User: The target is the Rho termination factor N-terminal domain-containing protein from Fusobacterium.

Target sequence: MIVKALEKIRHNEIVYEKNSIFEVDQHSGEVLIKKKAAEIVEENVDQEDELEKMTVAELKQKAEKLGIDLKATKKDDIIAEIKEVTNEL

Starting nanobody, numbered sequentially along the chain: QVQLQESGGGLVQPGGSLRLSCAASGSPVRNYILGWYRQPPGKQREWVATILNARDINYADSVKGRFAISRDNAKNTVYLQMNDLKPEDTAVYYCNALRRYHNSWGQGTQVTVSS

Computed backbone of the complex, before any changes:
Amino acid sequence: MIVKALEKIRHNEIVYEKNSIFEVDQHSGEVLIKKKAAEIVEENVDQEDELEKMTVAELKQKAEKLGIDLKATKKDDIIAEIKEVTNEL
Amino acid sequence: QVQLQESGGGLVQPGGSLRLSCAASGSPVRNYILGWYRQPPGKQREWVATILNARDINYADSVKGRFAISRDNAKNTVYLQMNDLKPEDTAVYYCNALRRYHNSWGQGTQVTVSS
């Protein structure tokens, strides 16, 4: 389970401040979330794996559907441009 | 699966700057939540910085405004730019790569800030 700290947490000999992101076992994570000391991290990291599996052609098609004007031609750089847009805050 | 190796540590005077590098192999860094941690002498390892993406970057309060985390996906490398260094920044600095079911650490690089 991957969580974001909402307060200072000491876990497994590491000090995590508010806004740190770290892994915990399922039980510890459920306790922290129930106490509102941490929140679960969304699965946008798994989305990144999905982009890695795409071809350059598929990535260009995805960028076109998202309205992204790609500047890069190499796969790794195209993936970086898509992630920049899809992770806008 | 990802292997991490830190470098760029050393001895620096207070107010100085240092740039740490973390070279990754075995997997692209773009697939990971990337972070820097440090372990001061006689203390527990503590979080320093995290980069999720270009717009989701967070720092510990003690380093905010002085340190900058970045990544270079083409070089498969994570950086920590450390400015205005203080004696309390003395520690072993560790690179971390995290994704679901995968948590990898480097071996660490020593940073010493002393006059």

Expert: Every structure and binding effect here is a prediction from modelling, not a measurement.

User: The first trial is P28->S/I33->V/N58->L/L98->F. Binder P28 grazes target E52, I33 meets target I21 and V45, N58 meets target N19, and L98 rests on target I2, I21, F22 and E23. Good idea or bad for binding?

Expert: Bad idea; predicted binding drops sharply, and the starting design remains the incumbent. No reliable pose emerges. Shrinking one hydrophobic side chain while enlarging another may spoil the fit around target I21.

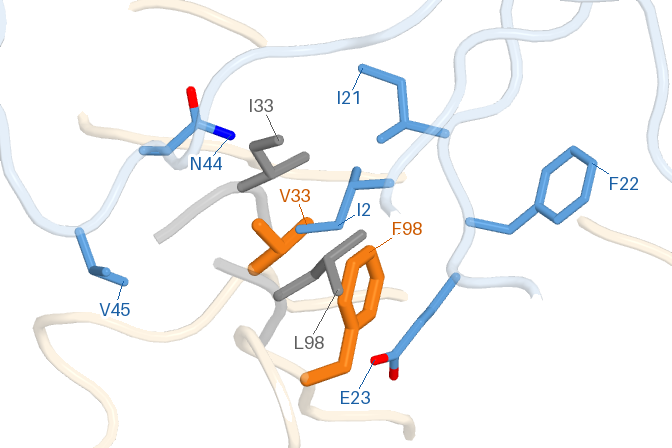
Binder L98->F/I33->V near target I2, I21, F22 and V45, with old side chains gray, new ones orange and target residues blue. Dashes in these pictures mark polar contacts in a single prediction; the description keeps to bonds found in a majority of the models.

User: Binder R55 lies against target E88, and N58 against target N19. Does R55->S/N58->F make the binder less effective?

Expert: No, it is predicted to be about equally effective, so the incumbent stays. F58 reaches target K4 and N19, but S55 has no lasting partner, and the shifted binder's L98 leaves target I21. Gains and losses may cancel.

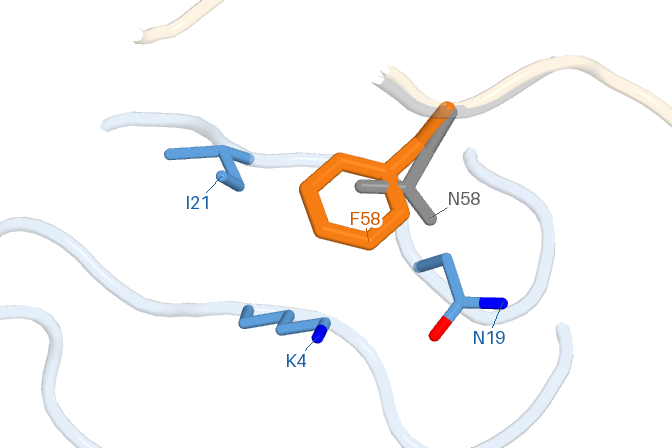
Binder N58->F near target K4, N19 and I21, with the old binder overlaid on the new pose.

User: Binder I33 touches target I21 and V45, while R100 forms salt bridges with target E43 and D46. Does I33->Y/R100->V undermine what the incumbent does well?

Expert: No, it builds on it in the predictions and becomes the incumbent. Y33 packs against target I21 and V41, and V100 against target I2 and E43. As the pose shifts, binder W47 gains target Y16, and binder N103 hydrogen-bonds to target E23. Added hydrophobic packing plausibly outweighs the lost salt bridges, though neither replacement can be credited alone.

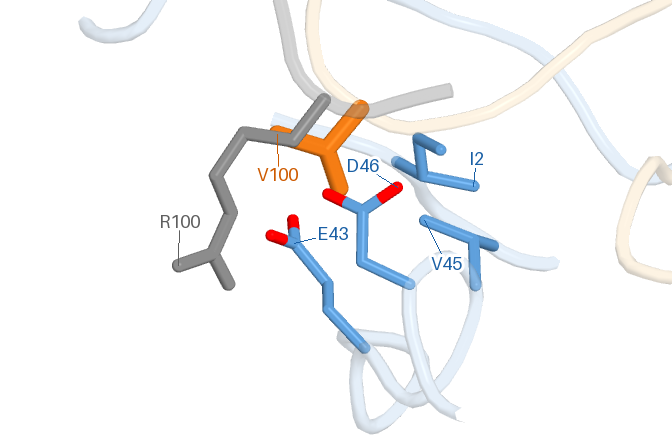
Binder R100->V near target I2, E43, V45 and D46.

User: Binder R30 now pairs with target E48, and Y33 sits on target I21 and V41. Is R30->W/Y33->F likely to make the binder stickier?

Expert: No, it is predicted to be far less sticky, with no dependable pose. Tryptophan cannot keep the salt bridge, and phenylalanine lacks tyrosine's hydroxyl; either loss could matter.

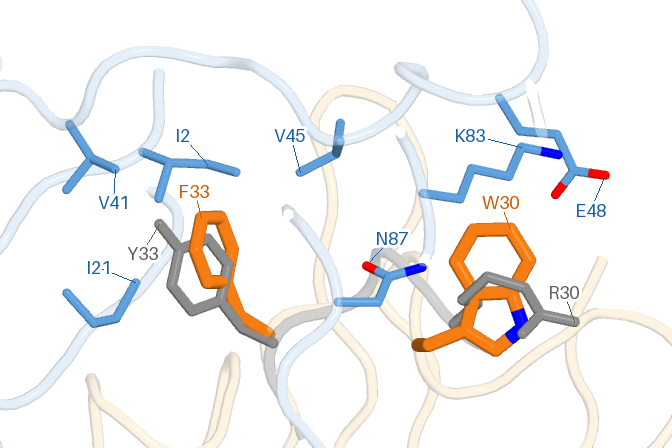
Binder Y33->F/R30->W overlaid on the earlier pose, near target I21, V41 and E48.

User: Binder I51, N53 and A54 have no steady target partners, and R99 only brushes target I2, V45 and D46. Is I51->L/N53->H/A54->R/R99->K tolerated without loss of affinity?

Expert: Yes, with predicted affinity about unchanged, so the incumbent stays. The three CDR2 positions remain unengaged, and K99 grazes target I2. In a shifted pose, binder Y33 hydrogen-bonds to the target's E42 backbone while binder V100 leaves target I2. These peripheral replacements probably have little to disturb.

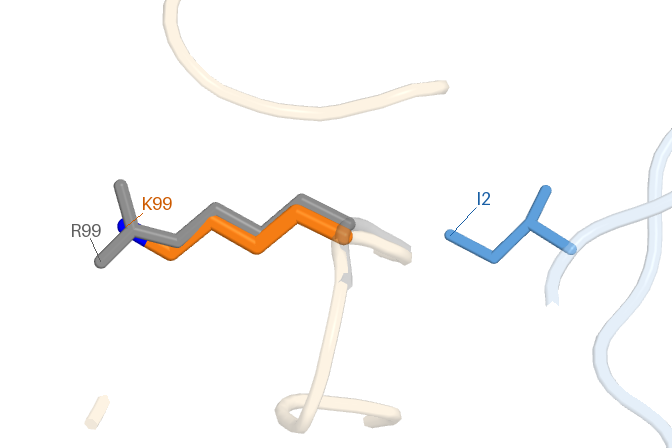
Binder R99->K near target I2, with the old binder overlaid on the new pose.

User: Consider Y33->H/R55->K/Y101->N/N103->D. Binder Y33 covers target I21 and V41, R55 is unengaged, Y101 skims target E23, and N103 hydrogen-bonds to it. Good idea or bad?

Expert: Bad; modelled binding falls steeply, and the pose becomes uncertain. Aspartate would put a negative charge beside target E23, and histidine offers less hydrophobic surface than tyrosine. Both are plausible causes.

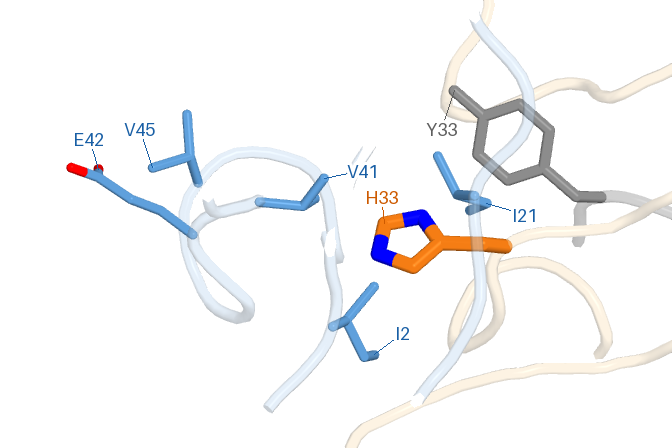
Binder Y33->H near target I2, I21, V41 and E42.

User: Binder R30 pairs with target E48, N31 grazes target V45, T50 contacts target I21, and R55 has no regular partner. Does R30->K/N31->F/T50->A/R55->L make the binder less effective?

Expert: Yes, far less effective by prediction, and no convincing complex forms. Alanine may leave a gap beside target I21, or phenylalanine may crowd the interface edge, but the replacements cannot be separated.

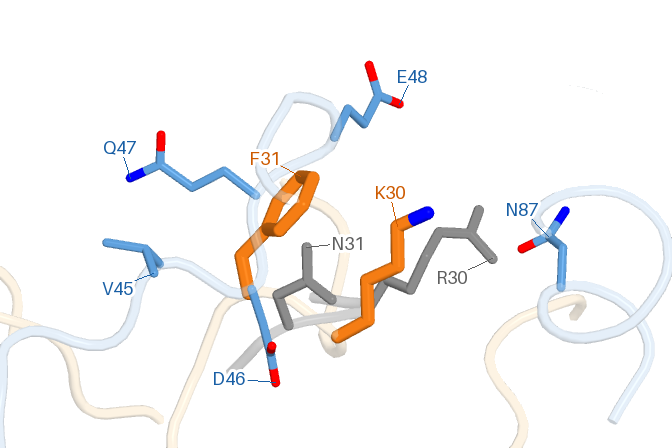
Binder N31->F/R30->K near target V45, D46 and E48.

User: Binder Y33 rests on target I21 and V41, and V100 on target I2 and E43; A54 and R55 are unengaged. Does Y33->I/A54->K/R55->G/V100->R undermine the incumbent?

Expert: Yes, predicted binding weakens. I33 keeps only target I21, R100 just skims target I2 and E42, and K54 and G55 find no partners. The binder shifts: its L52 gains target I21 and its R99 pairs with target E48, but its L98 loses target I21 and its N103 loses target E23. Restoring the original residues at 33 and 100 seems to undo useful packing.

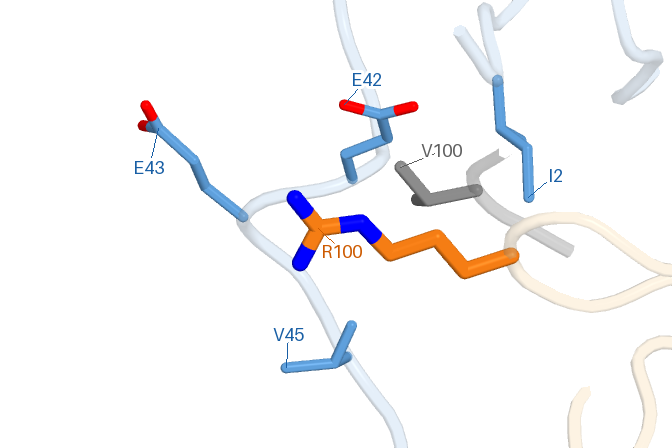
Binder V100->R near target I2, E42, E43 and V45.

User: Binder Y33 contacts target I21 and V41, N103 bonds to target E23, and I51 and A54 hold nothing steadily. Is Y33->L/I51->V/A54->T/N103->D likely to make it stickier?

Expert: No, much less sticky in the model, which finds no trustworthy pose. Leucine may not replace the ring's broad surface, and aspartate again risks repelling target E23.

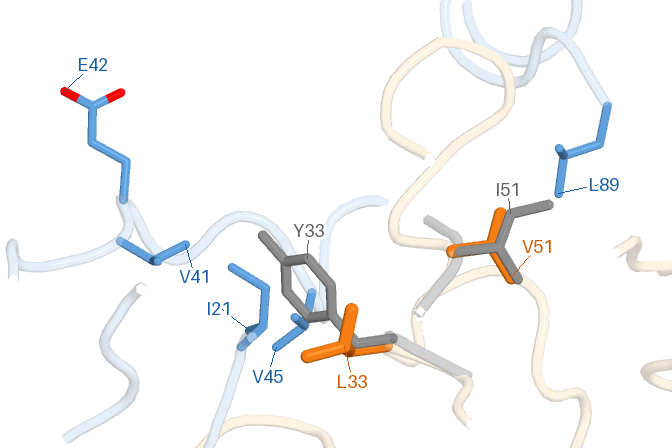
Binder Y33->L/I51->V overlaid on the earlier pose, near target I21, V41 and E42.

User: Binder L52 has no consistent target contact in the incumbent. Is L52->I tolerated without loss of affinity?

Expert: Yes, and predicted affinity even improves, making this the incumbent. I52 packs against target I21. The pose adjusts, so that binder Y33 reaches target I2 and hydrogen-bonds to target E42, which also gains a salt bridge from binder R99. This lone replacement earns the credit, perhaps because branching nearer the backbone seats the loop better against the hydrophobic patch.

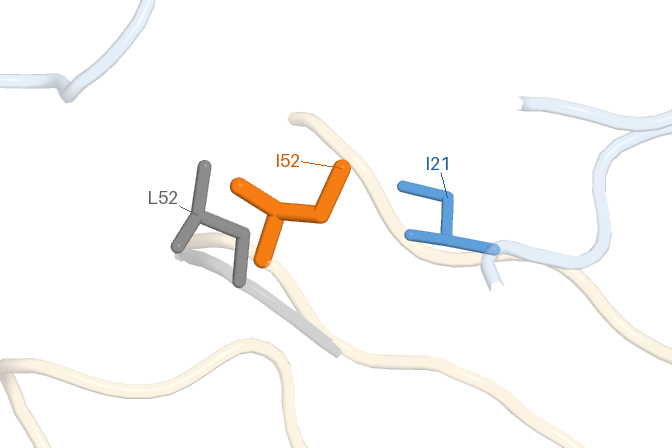
Binder L52->I near target I21, with the old binder overlaid on the new pose.

User: Next is Y33->I/N58->L/V100->R/Y101->G. Binder Y33 engages target I2, I21, V41 and E42, and N58 touches target N19. Binder V100 meets target I2 and E42 through N44, while Y101 touches target N44 and bonds to the V45 backbone. Good idea or bad?

Expert: Bad; computed binding drops heavily. I33 meets target I21 and V45, L58 meets target N19 and I21, and G101's backbone bonds to target E23, but R100 makes only glancing contacts. The shifted binder loses its W47, D61 and R99 contacts with target Y16, E17 and E42, respectively. Removing two rings and the valine probably costs too much packing.

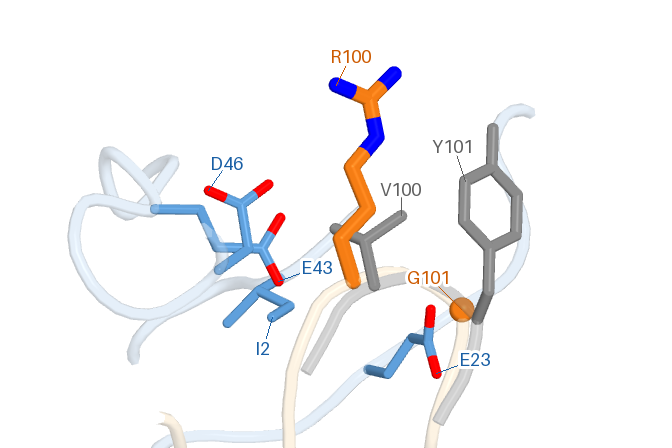
Binder V100->R/Y101->G near target I2, E23, E43 and D46, with the old binder overlaid on the new pose.

User: Binder S27 and Y32 brush target L89, P28 is unengaged, and R99 pairs with target E42. Does S27->D/P28->I/Y32->L/R99->P make the binder less effective?

Expert: Yes, it is expected to be much less effective, with no settled pose. Proline removes the salt bridge and may distort CDR3, though the CDR1 replacements could also contribute.

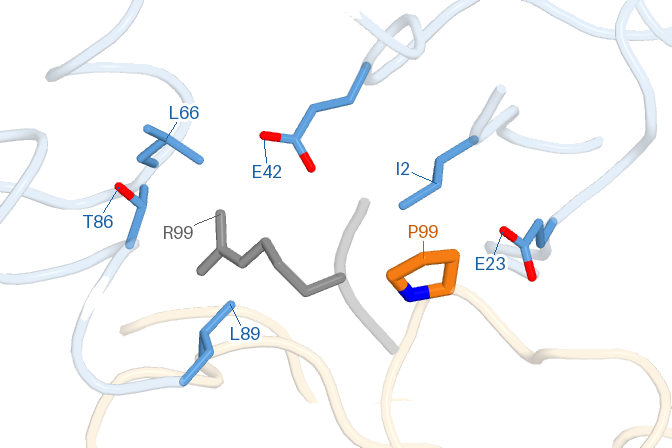
Binder R99->P overlaid on the earlier pose, near target I2, E23 and E42.

User: Binder T50 now lightly touches target S20 and I21, and N103 bonds to target E23. Does T50->E/N103->Y undermine the incumbent?

Expert: Yes, severely, according to the predictions, and no credible pose remains. Glutamate may bury a charge beside target I21, while tyrosine may be too long to preserve the bond to target E23.

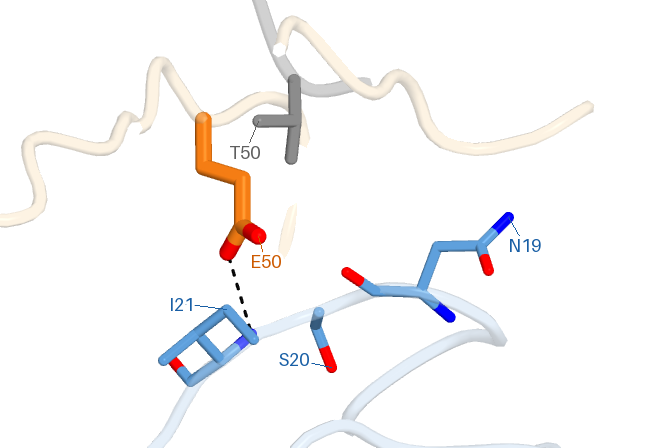
Binder T50->E near target N19, S20 and I21.

User: Binder Y32 only grazes target L89. Is Y32->V likely to make the binder stickier?

Expert: No, it is predicted to be less sticky. V32 has no stable target contact, and the binder moves. Its R30 pairs with target E48, but its Y33 and R99 lose their bonds to target E42, and its V100 leaves target I2. Y32's own faint contact hardly explains this; the ring may support neighboring loops.

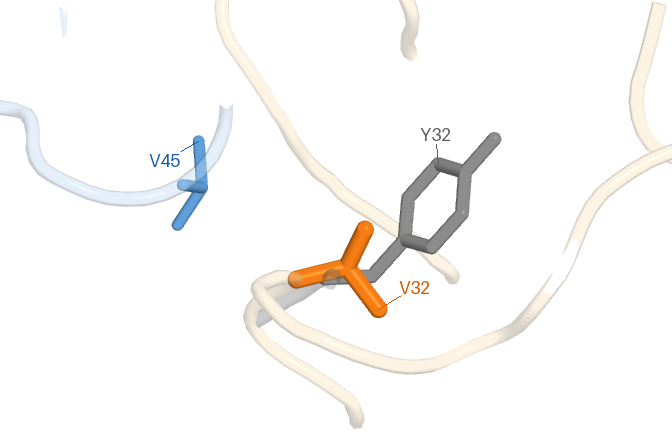
Binder Y32->V near target V45, with the old binder overlaid on the new pose.

User: Binder Y33 engages target I2, I21, V41 and E42, and V100 meets target I2 and E42 through N44. Is Y33->N/V100->T tolerated without loss of affinity?

Expert: No, predicted affinity is lost. In a different pose, N33 touches only target I21, and T100 hydrogen-bonds to target E43. Those polar bonds apparently fail to repay the lost packing.

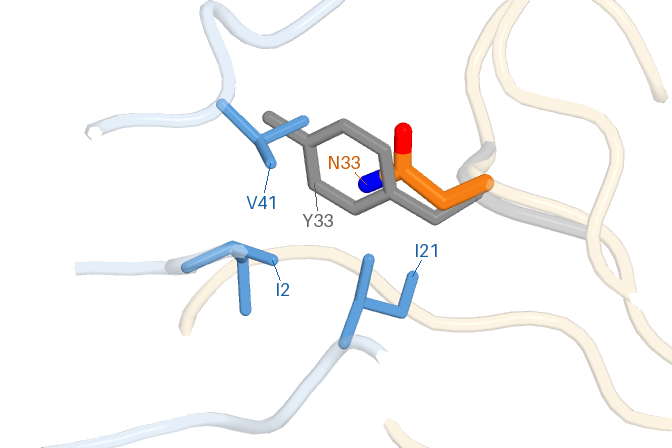
Binder Y33->N near target I2, I21 and V41, with the old binder overlaid on the new pose.

User: Binder N31 lies against target V85 and L89, and N103 bonds to target E23. N31->L/N103->K: good idea or bad?

Expert: Bad; predicted binding plunges, leaving no reliable pose. Leucine seems suited to those hydrophobic neighbors and lysine to glutamate, so the contacts do not explain this result.

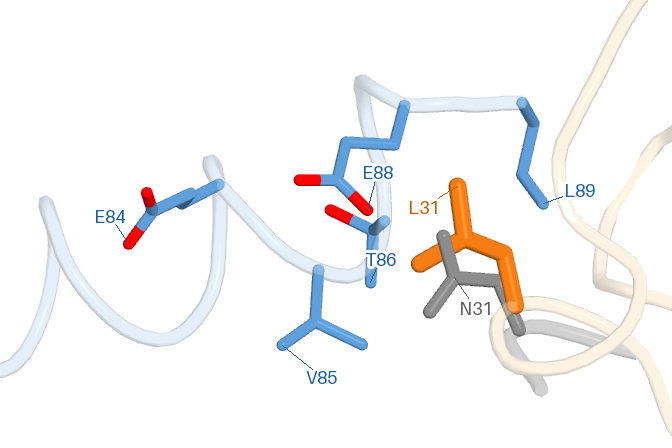
Binder N31->L overlaid on the earlier pose, near target V85, E88 and L89.

User: Binder N53, R55 and D56 lack steady target partners, while H102 rests on target L89. Does N53->Q/R55->G/D56->E/H102->S make the binder less effective?

Expert: No, it is predicted to be more effective and becomes the incumbent. E56 forms a salt bridge with target K4, while Q53, G55 and S102 are unengaged. Binder I52 leaves target I21, and binder Y33 and R99 lose their bonds to target E42. Glutamate's extra reach may explain the gain, but no trial isolates it.

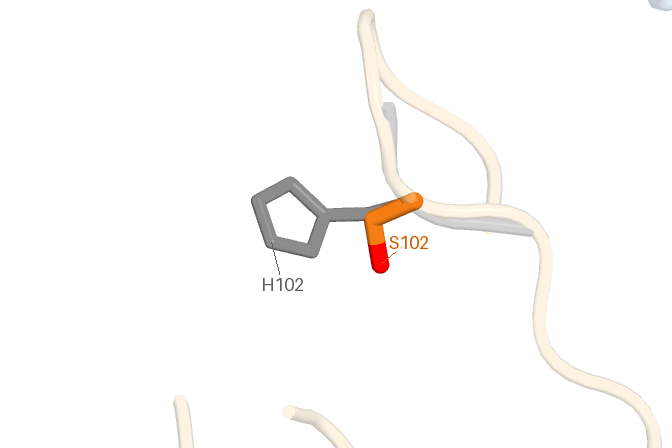
Binder H102->S, with the old binder overlaid on the new pose and no target residue close enough to draw.

User: Binder Y33 covers target I2, I21, V41 and E42, and L98 covers target I2, I21, F22 and E23. Does Y33->P/L98->V undermine the incumbent?

Expert: Yes, predicted binding suffers greatly, and no clear pose survives. Shortening both side chains probably hollows out the packing over target I2 and I21, and proline may also strain the backbone.

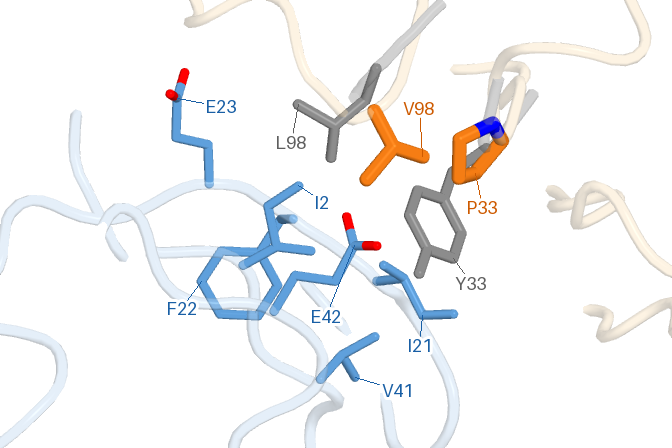
Binder L98->V/Y33->P overlaid on the earlier pose, near target I2, I21, F22 and V41.

User: Which design comes out best, and what does this target want?

Expert: The best carries I33->Y/L52->I/N53->Q/R55->G/D56->E/R100->V/H102->S. It has a confidently modelled interface and is predicted to bind far better than the start.

Final sequence: QVQLQESGGGLVQPGGSLRLSCAASGSPVRNYYLGWYRQPPGKQREWVATIIQAGEINYADSVKGRFAISRDNAKNTVYLQMNDLKPEDTAVYYCNALRVYSNSWGQGTQVTVSS

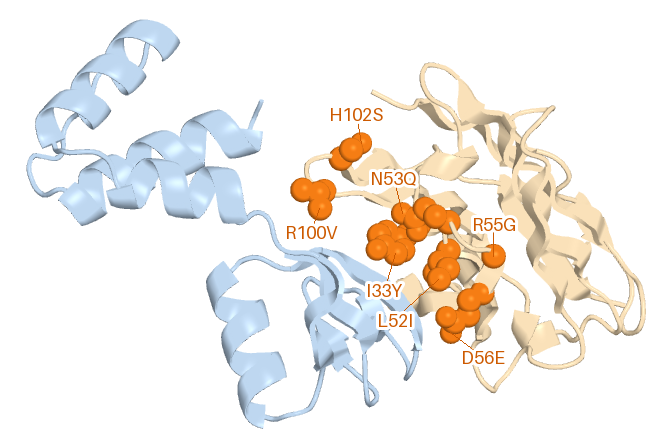
The whole final complex, with the target pale blue, the binder pale orange and side chains that differ from the start as orange spheres.

The predictions favor covering the target's hydrophobic patch around I2, I21 and V41 with binder Y33 and L98, with a compact valine at 100 beside target E42 and N44. Isoleucine is favored over leucine at binder 52, although its direct contact does not persist. Binder framework residues Y37, R45, W47 and W105 hold the target's stretch from I14 to S20, including backbone hydrogen bonds to V15; these positions were never varied.

Around that core, the predictions favor a neutral hydrogen-bonding asparagine at binder 103 facing target E23, glutamate at binder 56 facing target K4, and keeping binder Y32. Binder positions 53 to 55 appear permissive.

They disfavor replacing binder Y33, L98 or N103, or returning arginine to 100, even though acidic target residues lie nearby. Those warnings all come from combined replacements, so each position's share remains uncertain.